# Review of a minibinder against a Campylobacter nuclease

The target was a Campylobacter nuclease, or possibly one domain of it.

Target sequence: MLKLLIFASLLFACAFADYEAKVVKISDGDTIKVLTTDKQEIKIRLHGIDAPEKKQPFSRLCKQALDDKIAGKIVTVAGDKKDKYQRTIAKIFLDGEDVNKFMVKNGYAWAFRKYSKEYANDEAYARDAKLGLWQEDSPTPPWDFRKKRRN

Starting binder sequence: NQMEIMIVRMHLRMLRMPMKRVREEIEDLSQALEDEEDELTEEEREELEEMRREYEIMLMLMEILERLFEMVLAELEAQQ

The predicted pose of the binder on its target:
């Protein structure tokens, strides 16, 4: 019995462990693809942030900022939940730095308050400093852009 | 014995770490469902509720495992 309990506890510990992976593709400012050490490709959606859509103003700026920050580098992936598009929802760390936070705090993404309040203060900082996106007075958020497209 | 007691306590600590993370995720999802009700579509609300339910099921399974370890620990300690 004790050996079975130990085995089960180790399975849960492994399932929720953070892991390292190499960034092999930047799709846009909140979506990347990574390659794990066992050669599995995982599509990552950056938790708690929302970047401009591909046809939206500032899309290239925000994608390039993420690319400059992490392309080709080894990152730590924290998160294991998948959305309906089979993307892993995660926070990404580069050398201990929260990359999701970097994107919001420098004005390359909105805090996605629908899913998390974690980055709300970082967005406020970027707005006050008029960084990136916030050089415009009222940029359309990606969630409003998506709604208009569906209409 | 003391070796077995130490091993069980170590595994309880290892299990409780991801349990804490799962509880935090459930809290975050619960907060999002309460604070963003006016901004959520029905589809978005359903997605968040499904994610929370999946975490709640996982937590329930982990709590069962934790209780089993606690019962083993109590039995081992009673032999002292």
């Amino acid at each position: 019995m004790l050996k079975l309990l130990i085995f089960a506890s180790l399975l849960f510990a492994c399932a929720f462990a953070d892991y390292e992976a190499k960034v092999v593709k930047i799709s846009d400012g909140d979506t990347i693809k990574v390659l794990t050490t066992d050669k599995q490709e995982i599509k990552i959606r950056l938790h708690g942030i929302d970047a401009p859509e591909k046809k939206q103003p500032f899309s290239r700026l925000c994608k390039q900022a993420l690319d400059d920050k992490i392309a080709g580098k080894i990152v730590t992936v924290a998160g294991d939940k998948k959305d309906k598009y089979q993307r892993t929802i995660a926070k990404i760390f580069l050398d201990g730095e929260d990359v999701n936070k970097f994107m919001v705090k420098n004005g390359y993404a909105w805090a996605f308050r629908k899913y998390s309040k974690e980055y709300a203060n970082d967005e406020a900082y970027a707005r006050d400093a008029k960084l990136g996106l916030w050089q415009e007075d009222s940029p359309t958020p990606p969630w409003d852009f998506r709604k208009k497209r569906r209409n | 014995n003391q070796m077995e007691i130490m091993i069980v306590r170590m595994h309880l600590r290892m299990l409780r770490m991801p349990m804490k993370r799962v509880r935090e995720e459930i809290e975050d999802l619960s907060q999002a469902l309460e604070d963003e009700e006016d901004e959520l579509t029905e589809e978005e609300r359903e997605e968040l509720e499904e994610m929370r339910r999946e975490y709640e099921i996982m937590l329930m399974l982990m709590e069962i495992l934790e209780r089993l370890f606690e019962m083993v620990l109590a039995e081992l300690e009673a032999q002292q």

All structures and effects came from comparing computed models of the complex, and none was measured.

Mutant 1. Leucine 61, in the binder's second helix, was changed to valine. The leucine had only grazed the target's Phe12. As a result of the change, predicted affinity decreased, and the starting design remained the parent. The mutant could not be placed reliably on the target, so its contacts offered no explanation. Valine is shorter and less suited to a helix, and either property may have mattered.

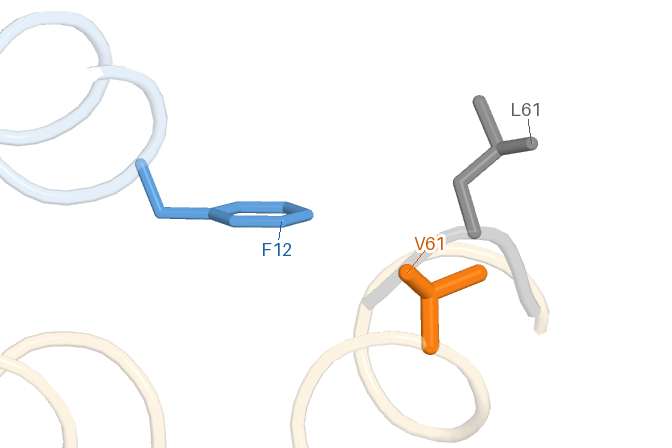
Leucine 61 to valine, with the old side chain in gray, the new one in orange and the target's Phe12 in blue. In every panel, a dashed line is a polar contact in that particular model; some don't hold up in repeat predictions, and the text doesn't count them.

Mutant 2. Histidine 11, in the binder's first helix, was changed to phenylalanine. The histidine had rested against the target's Ile6 and Leu10 and hydrogen-bonded to Ser9. The predicted effect on affinity was strongly detrimental, and the parent was kept. No dependable model of the complex emerged. Phenylalanine offers a ring but no polar atoms, so losing the bond to Ser9 was a plausible cause.

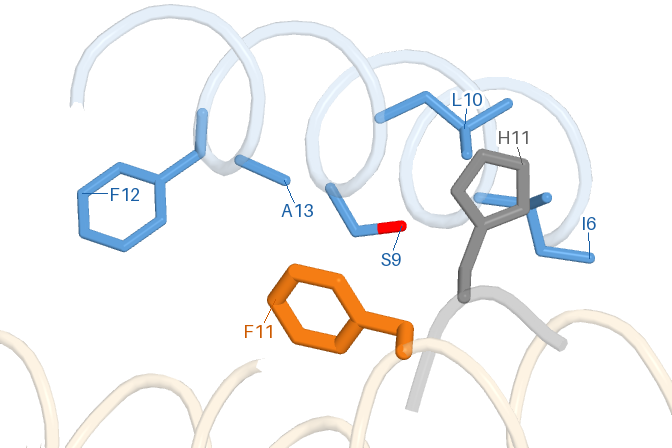
Histidine 11 to phenylalanine, with the target's Ile6, Ser9, Leu10, Phe12 and Ala13.

Mutant 3. At the same site, beside the target's Ile6, Ser9 and Leu10, the binder was changed from histidine 11 to tyrosine. What followed for predicted binding was severe impairment, and the change was dropped. Again the binder found no convincing placement. Since a ring bearing a hydroxyl also failed, the site probably depended on histidine's smaller size or the position of its nitrogens.

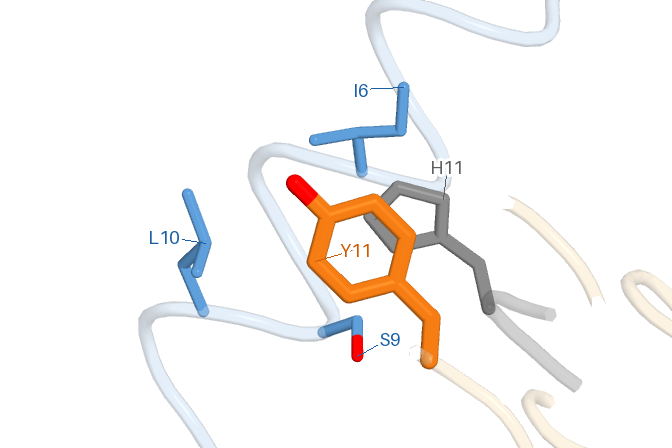
Histidine 11 to tyrosine, with the target's Ile6, Ser9 and Leu10.

Mutant 4. Leucine 40, in the loop between the binder's helices, was changed to phenylalanine. The leucine had lain against the target's Lys114. Of parent and mutant, neither was predicted to bind better, so the parent stayed. Phe40 touched both Lys114 and Tyr115 of the target, while the binder's Ala32 lost its contact with Tyr115. One contact seemed simply to have replaced another.

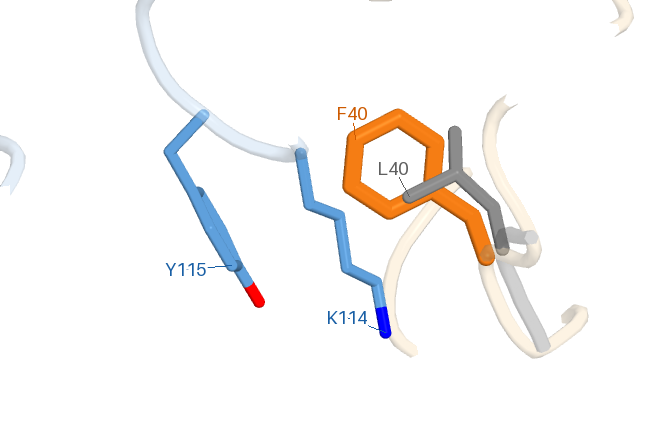
Leucine 40 to phenylalanine, with the target's Lys114 and Tyr115.

Mutant 5. Glutamate 47, in the binder's second helix, was changed to arginine. The glutamate had made only glancing contact with the target's Asp83, Lys84 and Tyr115. With this charge reversal, computed affinity fell, and the parent was retained. The bound arrangement was too uncertain to interpret, although a positive side chain near the target's Lys84 may have been unfavorable.

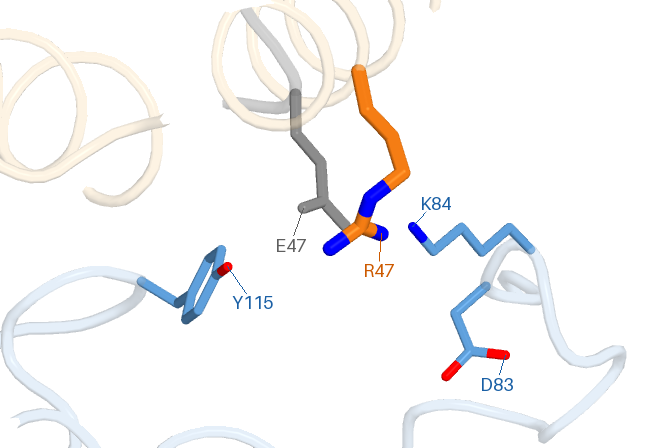
Glutamate 47 to arginine, with the target's Asp83, Lys84 and Tyr115.

Mutant 6. Glutamate 50, one turn further along that helix, was changed to arginine. The glutamate had made no lasting contact with the target. The expected effect on affinity was strongly beneficial, and this mutant became the parent. Arg50 hydrogen-bonded to the backbone of the target's Lys82, and the binder's Arg21 gained a salt bridge to the target's Asp80. Arginine's length and hydrogen-bond donors probably let it engage a backbone carbonyl, which glutamate could not do.

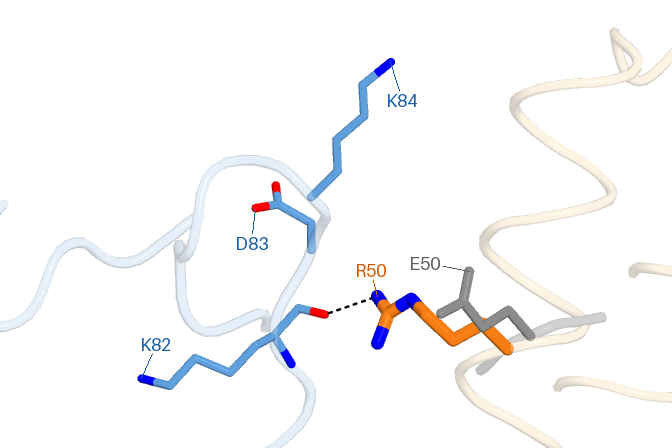
Glutamate 50 to arginine, with the target's Lys82, Asp83 and Lys84.

Mutant 7. Aspartate 28, a first-helix binder residue with no consistent partner on the target, was changed to glutamate. What followed for modelled binding was enhancement, and the change was carried forward alongside Arg50. Glu28 hydrogen-bonded to the target's Ser116, though it also approached the negative Glu118. Elsewhere, the binder's Glu44 gained a hydrogen bond to the target's Tyr115, and the bridge from Arg21 to the target's Asp80 disappeared. The extra methylene probably brought the same charge within reach of the target.

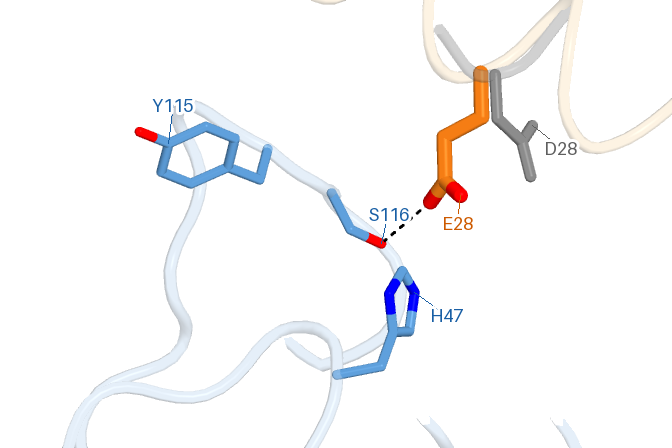
Aspartate 28 to glutamate, with the target's His47, Tyr115 and Ser116.

Mutant 8. Glutamate 24, also in the binder's first helix, was changed to alanine. The glutamate had not engaged the target in any sustained way. Between parent and mutant, the prediction favored neither, and the parent was kept. Alanine found no partner either, which suggested that this side chain contributed little to the interface.

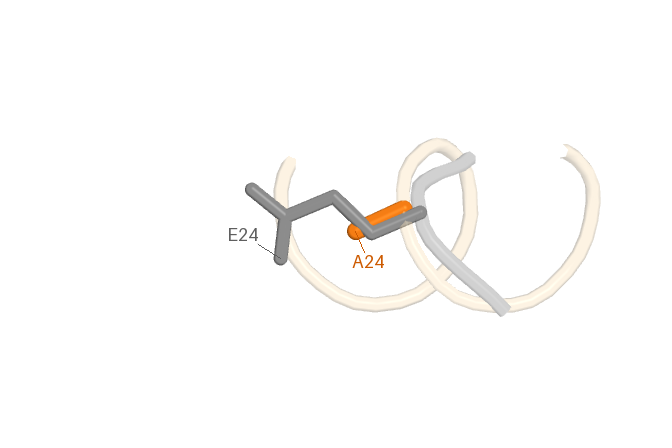
Glutamate 24 to alanine, with no target residue near enough to be drawn.

Mutant 9. Leucine 65, in the binder's second helix, was changed to glutamate. The leucine had nestled among Leu5, Ala8, Ser9 and Phe12 on the target's N-terminal helix. As a result, predicted affinity dropped sharply, and the change was discarded. No trustworthy bound structure was obtained. The likely cost was that of putting a charge on a largely nonpolar patch while removing leucine's close fit.

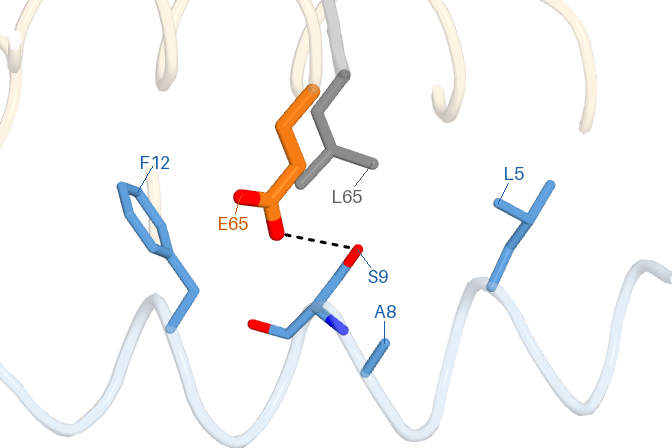
Leucine 65 to glutamate, with the target's Leu5, Ala8, Ser9 and Phe12.

Mutant 10. Glutamate 36, in the binder's loop, was changed to threonine. It had touched the target's Arg113 and Lys114 in the starting design but had no persistent contact in the current parent. No effect on affinity was predicted, and the parent stood. Thr36 leaned on the target's Lys114, but a small contact with a flexible lysine was presumably worth little.

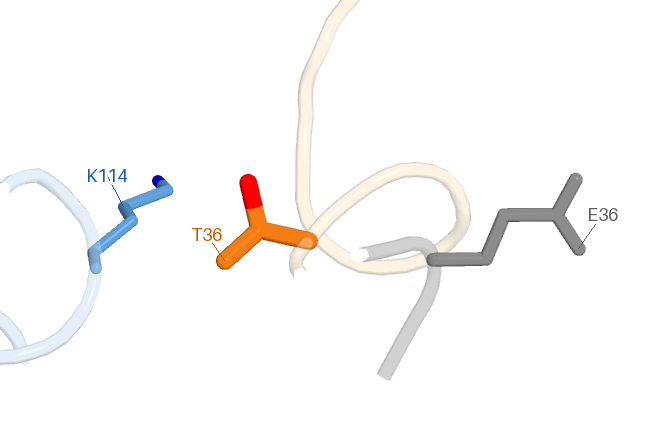
Glutamate 36 to threonine, with the target's Lys114.

Mutant 11. Near the start of its first helix, the binder was changed from glutamate 4 to asparagine. The glutamate had just brushed the target's Leu2. Computed binding showed no net effect, so the change was not kept. Asn4 made no regular contact with the target, and the position appeared too peripheral for the difference to matter.

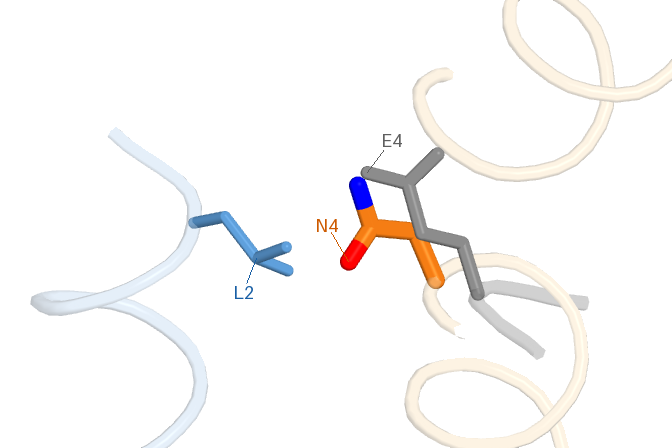
Glutamate 4 to asparagine, with the target's Leu2.

Mutant 12. Methionine 51, in the binder's second helix, was changed to glutamate. The methionine had lain across the target's Lys81, Asp83 and Ile89. Of the two designs, the parent was predicted to bind far better and was kept. Glu51 still touched Lys81 and formed a salt bridge with it, but left Asp83 and Ile89. The binder's Glu44 lost its bond to the target's Tyr115, and Glu47 lost its contact with the target's Asp83 and its bond to the Lys84 backbone. The new charge pair apparently could not replace methionine's packing and the neighboring contacts.

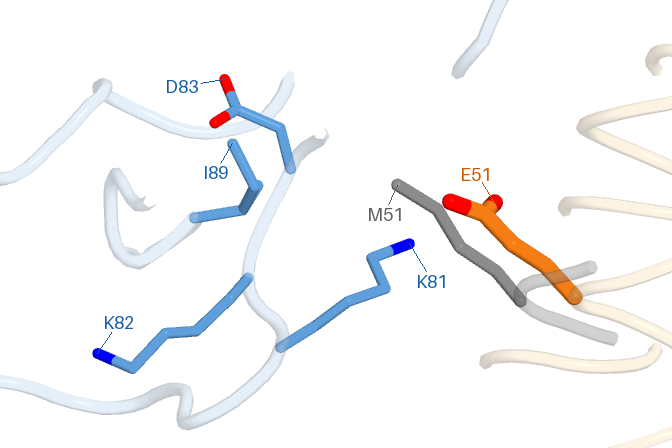
Methionine 51 to glutamate, with the target's Lys81, Lys82, Asp83 and Ile89.

Mutant 13. Arginine 21, in the binder's first helix, was changed to leucine. The arginine had hydrogen-bonded to the backbone of the target's Phe16 and formed a salt bridge with Asp18. In consequence, modelled affinity decreased greatly, and the parent stayed. Leu21 had no stable hold on the target. The binder's Glu44 and Tyr55 also lost their links to the target's Tyr115 and Phe16, respectively, and its Glu47 came near the like charge of the target's Asp83. Arginine probably served as a polar anchor that helped position the whole binder.

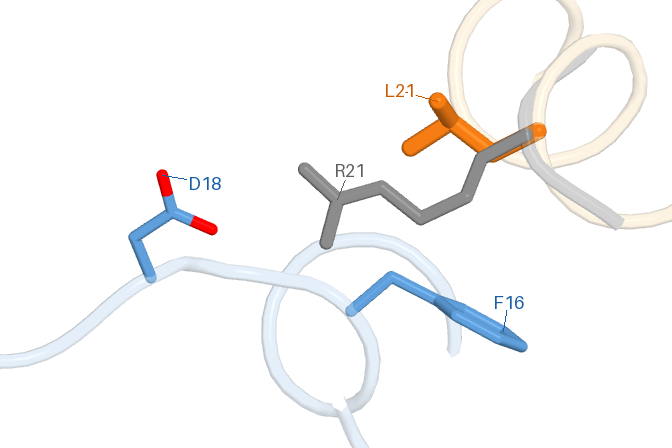
Arginine 21 to leucine, with the target's Phe16 and Asp18.

Mutant 14. Methionine 62, in the binder's second helix, was changed to alanine. The methionine had contacted the target's Phe12 and Phe16. The effect on predicted affinity was detrimental, and the change was dropped. Ala62 reached only Phe12. The binder's Pro18 and Met19 gained contact with that ring, and Pro18 with the target's Ala13, while Leu65 left the ring and Glu47 stopped resting on the target's Lys84. This rearrangement seemingly did not make up for the missing nonpolar bulk.

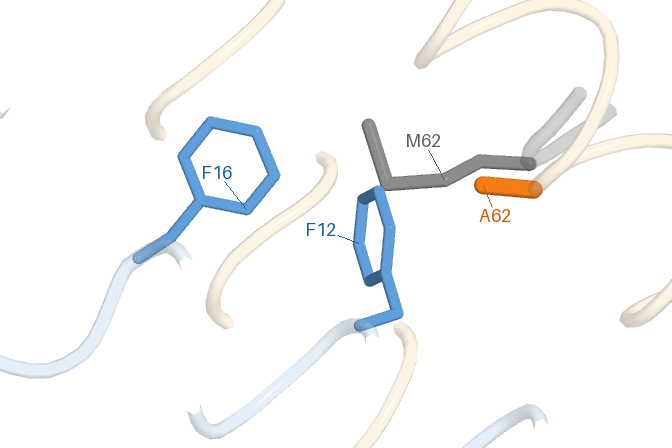
Methionine 62 to alanine, with the target's Phe12 and Phe16.

Mutant 15. The binder was changed from leucine 65 to methionine, at the second-helix position that met the target's Leu5, Ala8, Ser9 and Phe12. A large impairment of predicted binding followed, and the parent was retained. Met65 kept these partners except Leu5. The binder's Phe69 picked up the target's Leu2, while its Leu15 lost the target's Phe12. Taken with the glutamate result, this implied that the site needed leucine's branched shape as well as its nonpolar character.

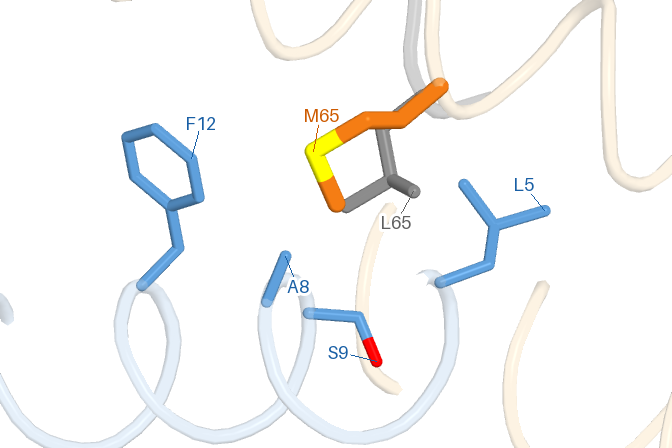
Leucine 65 to methionine, with the target's Leu5, Ala8, Ser9 and Phe12.

Mutant 16. Methionine 58, in the binder's second helix, was changed to valine. The methionine had sat against the target's Phe12 and Phe16. Neither design emerged as the better predicted binder, so the parent remained. Val58 kept Phe16 and gave up Phe12, suggesting that a smaller nonpolar side chain was sufficient here.

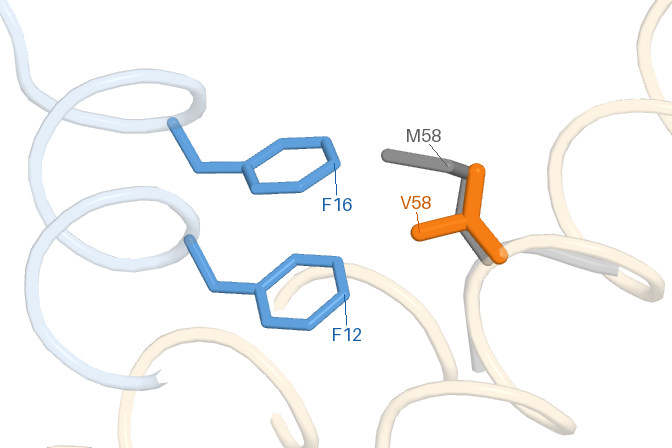
Methionine 58 to valine, with the target's Phe12 and Phe16.

Mutant 17. The binder's methionine 58, next to the target's Phe12 and Phe16, was then changed to glutamate. As a result, expected affinity fell steeply, and the parent was kept. Glu58 touched Phe16 and formed a salt bridge with the target's Lys81, but lay close to the negative Asp80. Lys81 also paired with the binder's Glu54 in place of Glu25. The binder's Tyr55 came away from the target's Phe16 and Asp80, while its Glu43 gained contact with the target's Lys84. A carboxylate between an aromatic ring and another acid probably cost more than the new pairs returned.

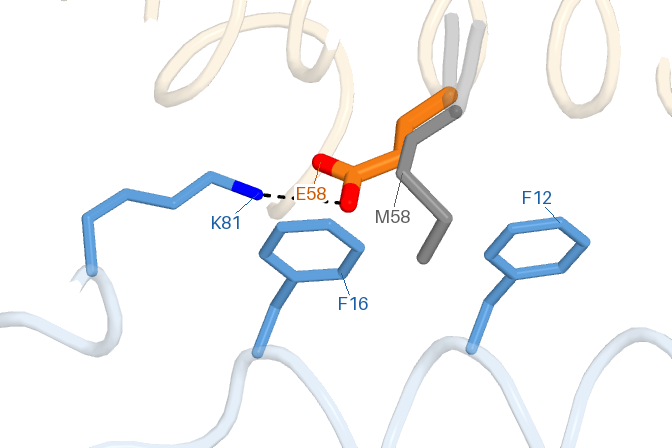
Methionine 58 to glutamate, with the target's Phe12, Phe16 and Lys81.

Mutant 18. Methionine 19, in the binder's first helix, was changed to glutamine. The methionine had no regular contact with the target. The computed effect on affinity was beneficial, and this mutant became the parent. Gln19 did not engage the target either. Nearby, the binder's His11 gained packing against the target's Ser9, Leu15 shifted from the target's Phe12 to Ser9, and Pro18 met Phe12. The benefit may have come from slightly different seating of the helix, but no direct contact explained it.

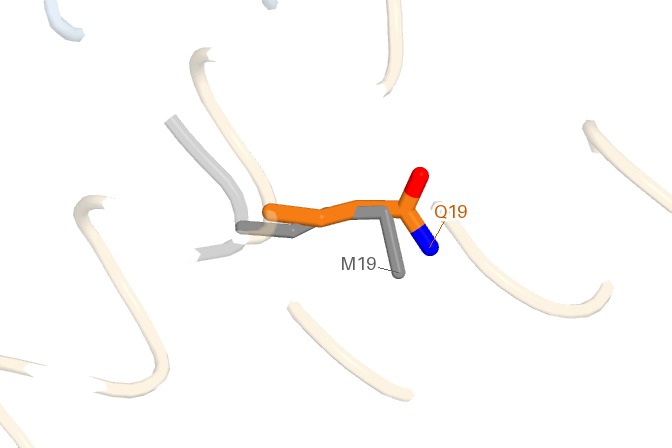
Methionine 19 to glutamine, with no target residue near enough to be drawn.

Mutant 19. Glutamate 28, in the binder's first helix, was changed to serine. In this parent, the glutamate had hydrogen-bonded to the target's His47 and formed a salt bridge with Lys81, while lying near Glu118. Of the two, the parent was by far the better predicted binder, and it was kept. Ser28 only skimmed the target's Tyr115. The binder's Met51 and Met62 gained contact with the target's Ile89 and Phe16, but its Pro18, Glu47 and Tyr55 lost packing against the target's Phe12, Lys84 and Phe16, respectively. Since aspartate and serine both fared worse than glutamate, reach was probably decisive.

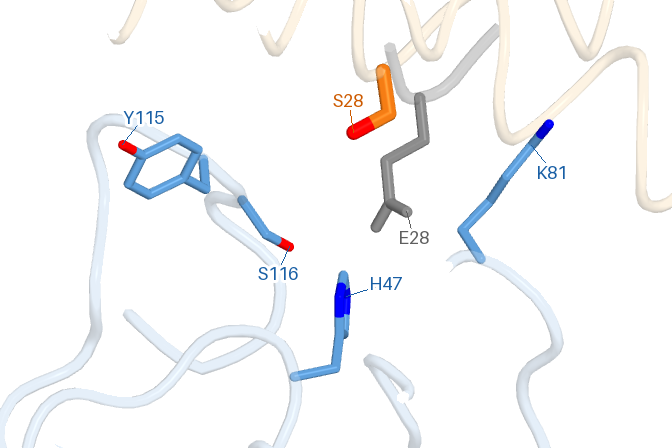
Glutamate 28 to serine, with the target's His47, Lys81, Tyr115 and Ser116.

The best design combined glutamate 50 to arginine, aspartate 28 to glutamate and methionine 19 to glutamine. It was predicted to bind far better than the starting design, and its interface was modelled with confidence.

Final binder sequence: NQMEIMIVRMHLRMLRMPQKRVREEIEELSQALEDEEDELTEEEREELERMRREYEIMLMLMEILERLFEMVLAELEAQQ

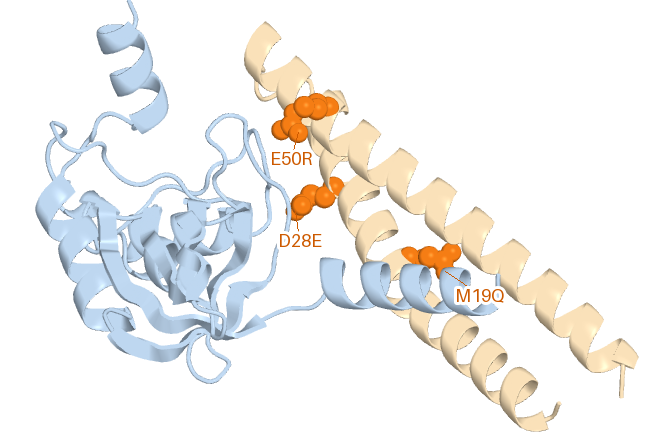
The final complex, with the target in pale blue, the binder in pale orange and the side chains that differed from the start as orange spheres.

Overall, the predictions favored closely fitted nonpolar side chains along the target's N-terminal helix, from Leu5 to Phe16. On the binder, that meant leucine at 65, methionine's bulk at 62, and a nonpolar residue at 58, where valine also served. Leu68 and Phe69 shared this surface but were not varied. Two polar binder residues were strongly preferred over the replacements tried: His11, bonded to the target's Ser9, and Arg21, which held the target's Asp18 and the Phe16 backbone.

Around the target's loop from Asp80 to Lys84, the predictions favored long binder side chains: Arg50 to reach the backbone, Met51 to pack against the loop, and Glu28 to meet the target's Lys81 and nearby His47. Glutamine was preferred to methionine at binder position 19, apparently indirectly, while the changes tried at 4, 24, 36 and 40 made little difference.

The predictions argued against glutamate at binder positions 51, 58 and 65, even where it offered a salt bridge. They also disfavored larger rings at 11, methionine at 65, arginine at 47, and the shorter side chains tried at 21, 28, 61 and 62.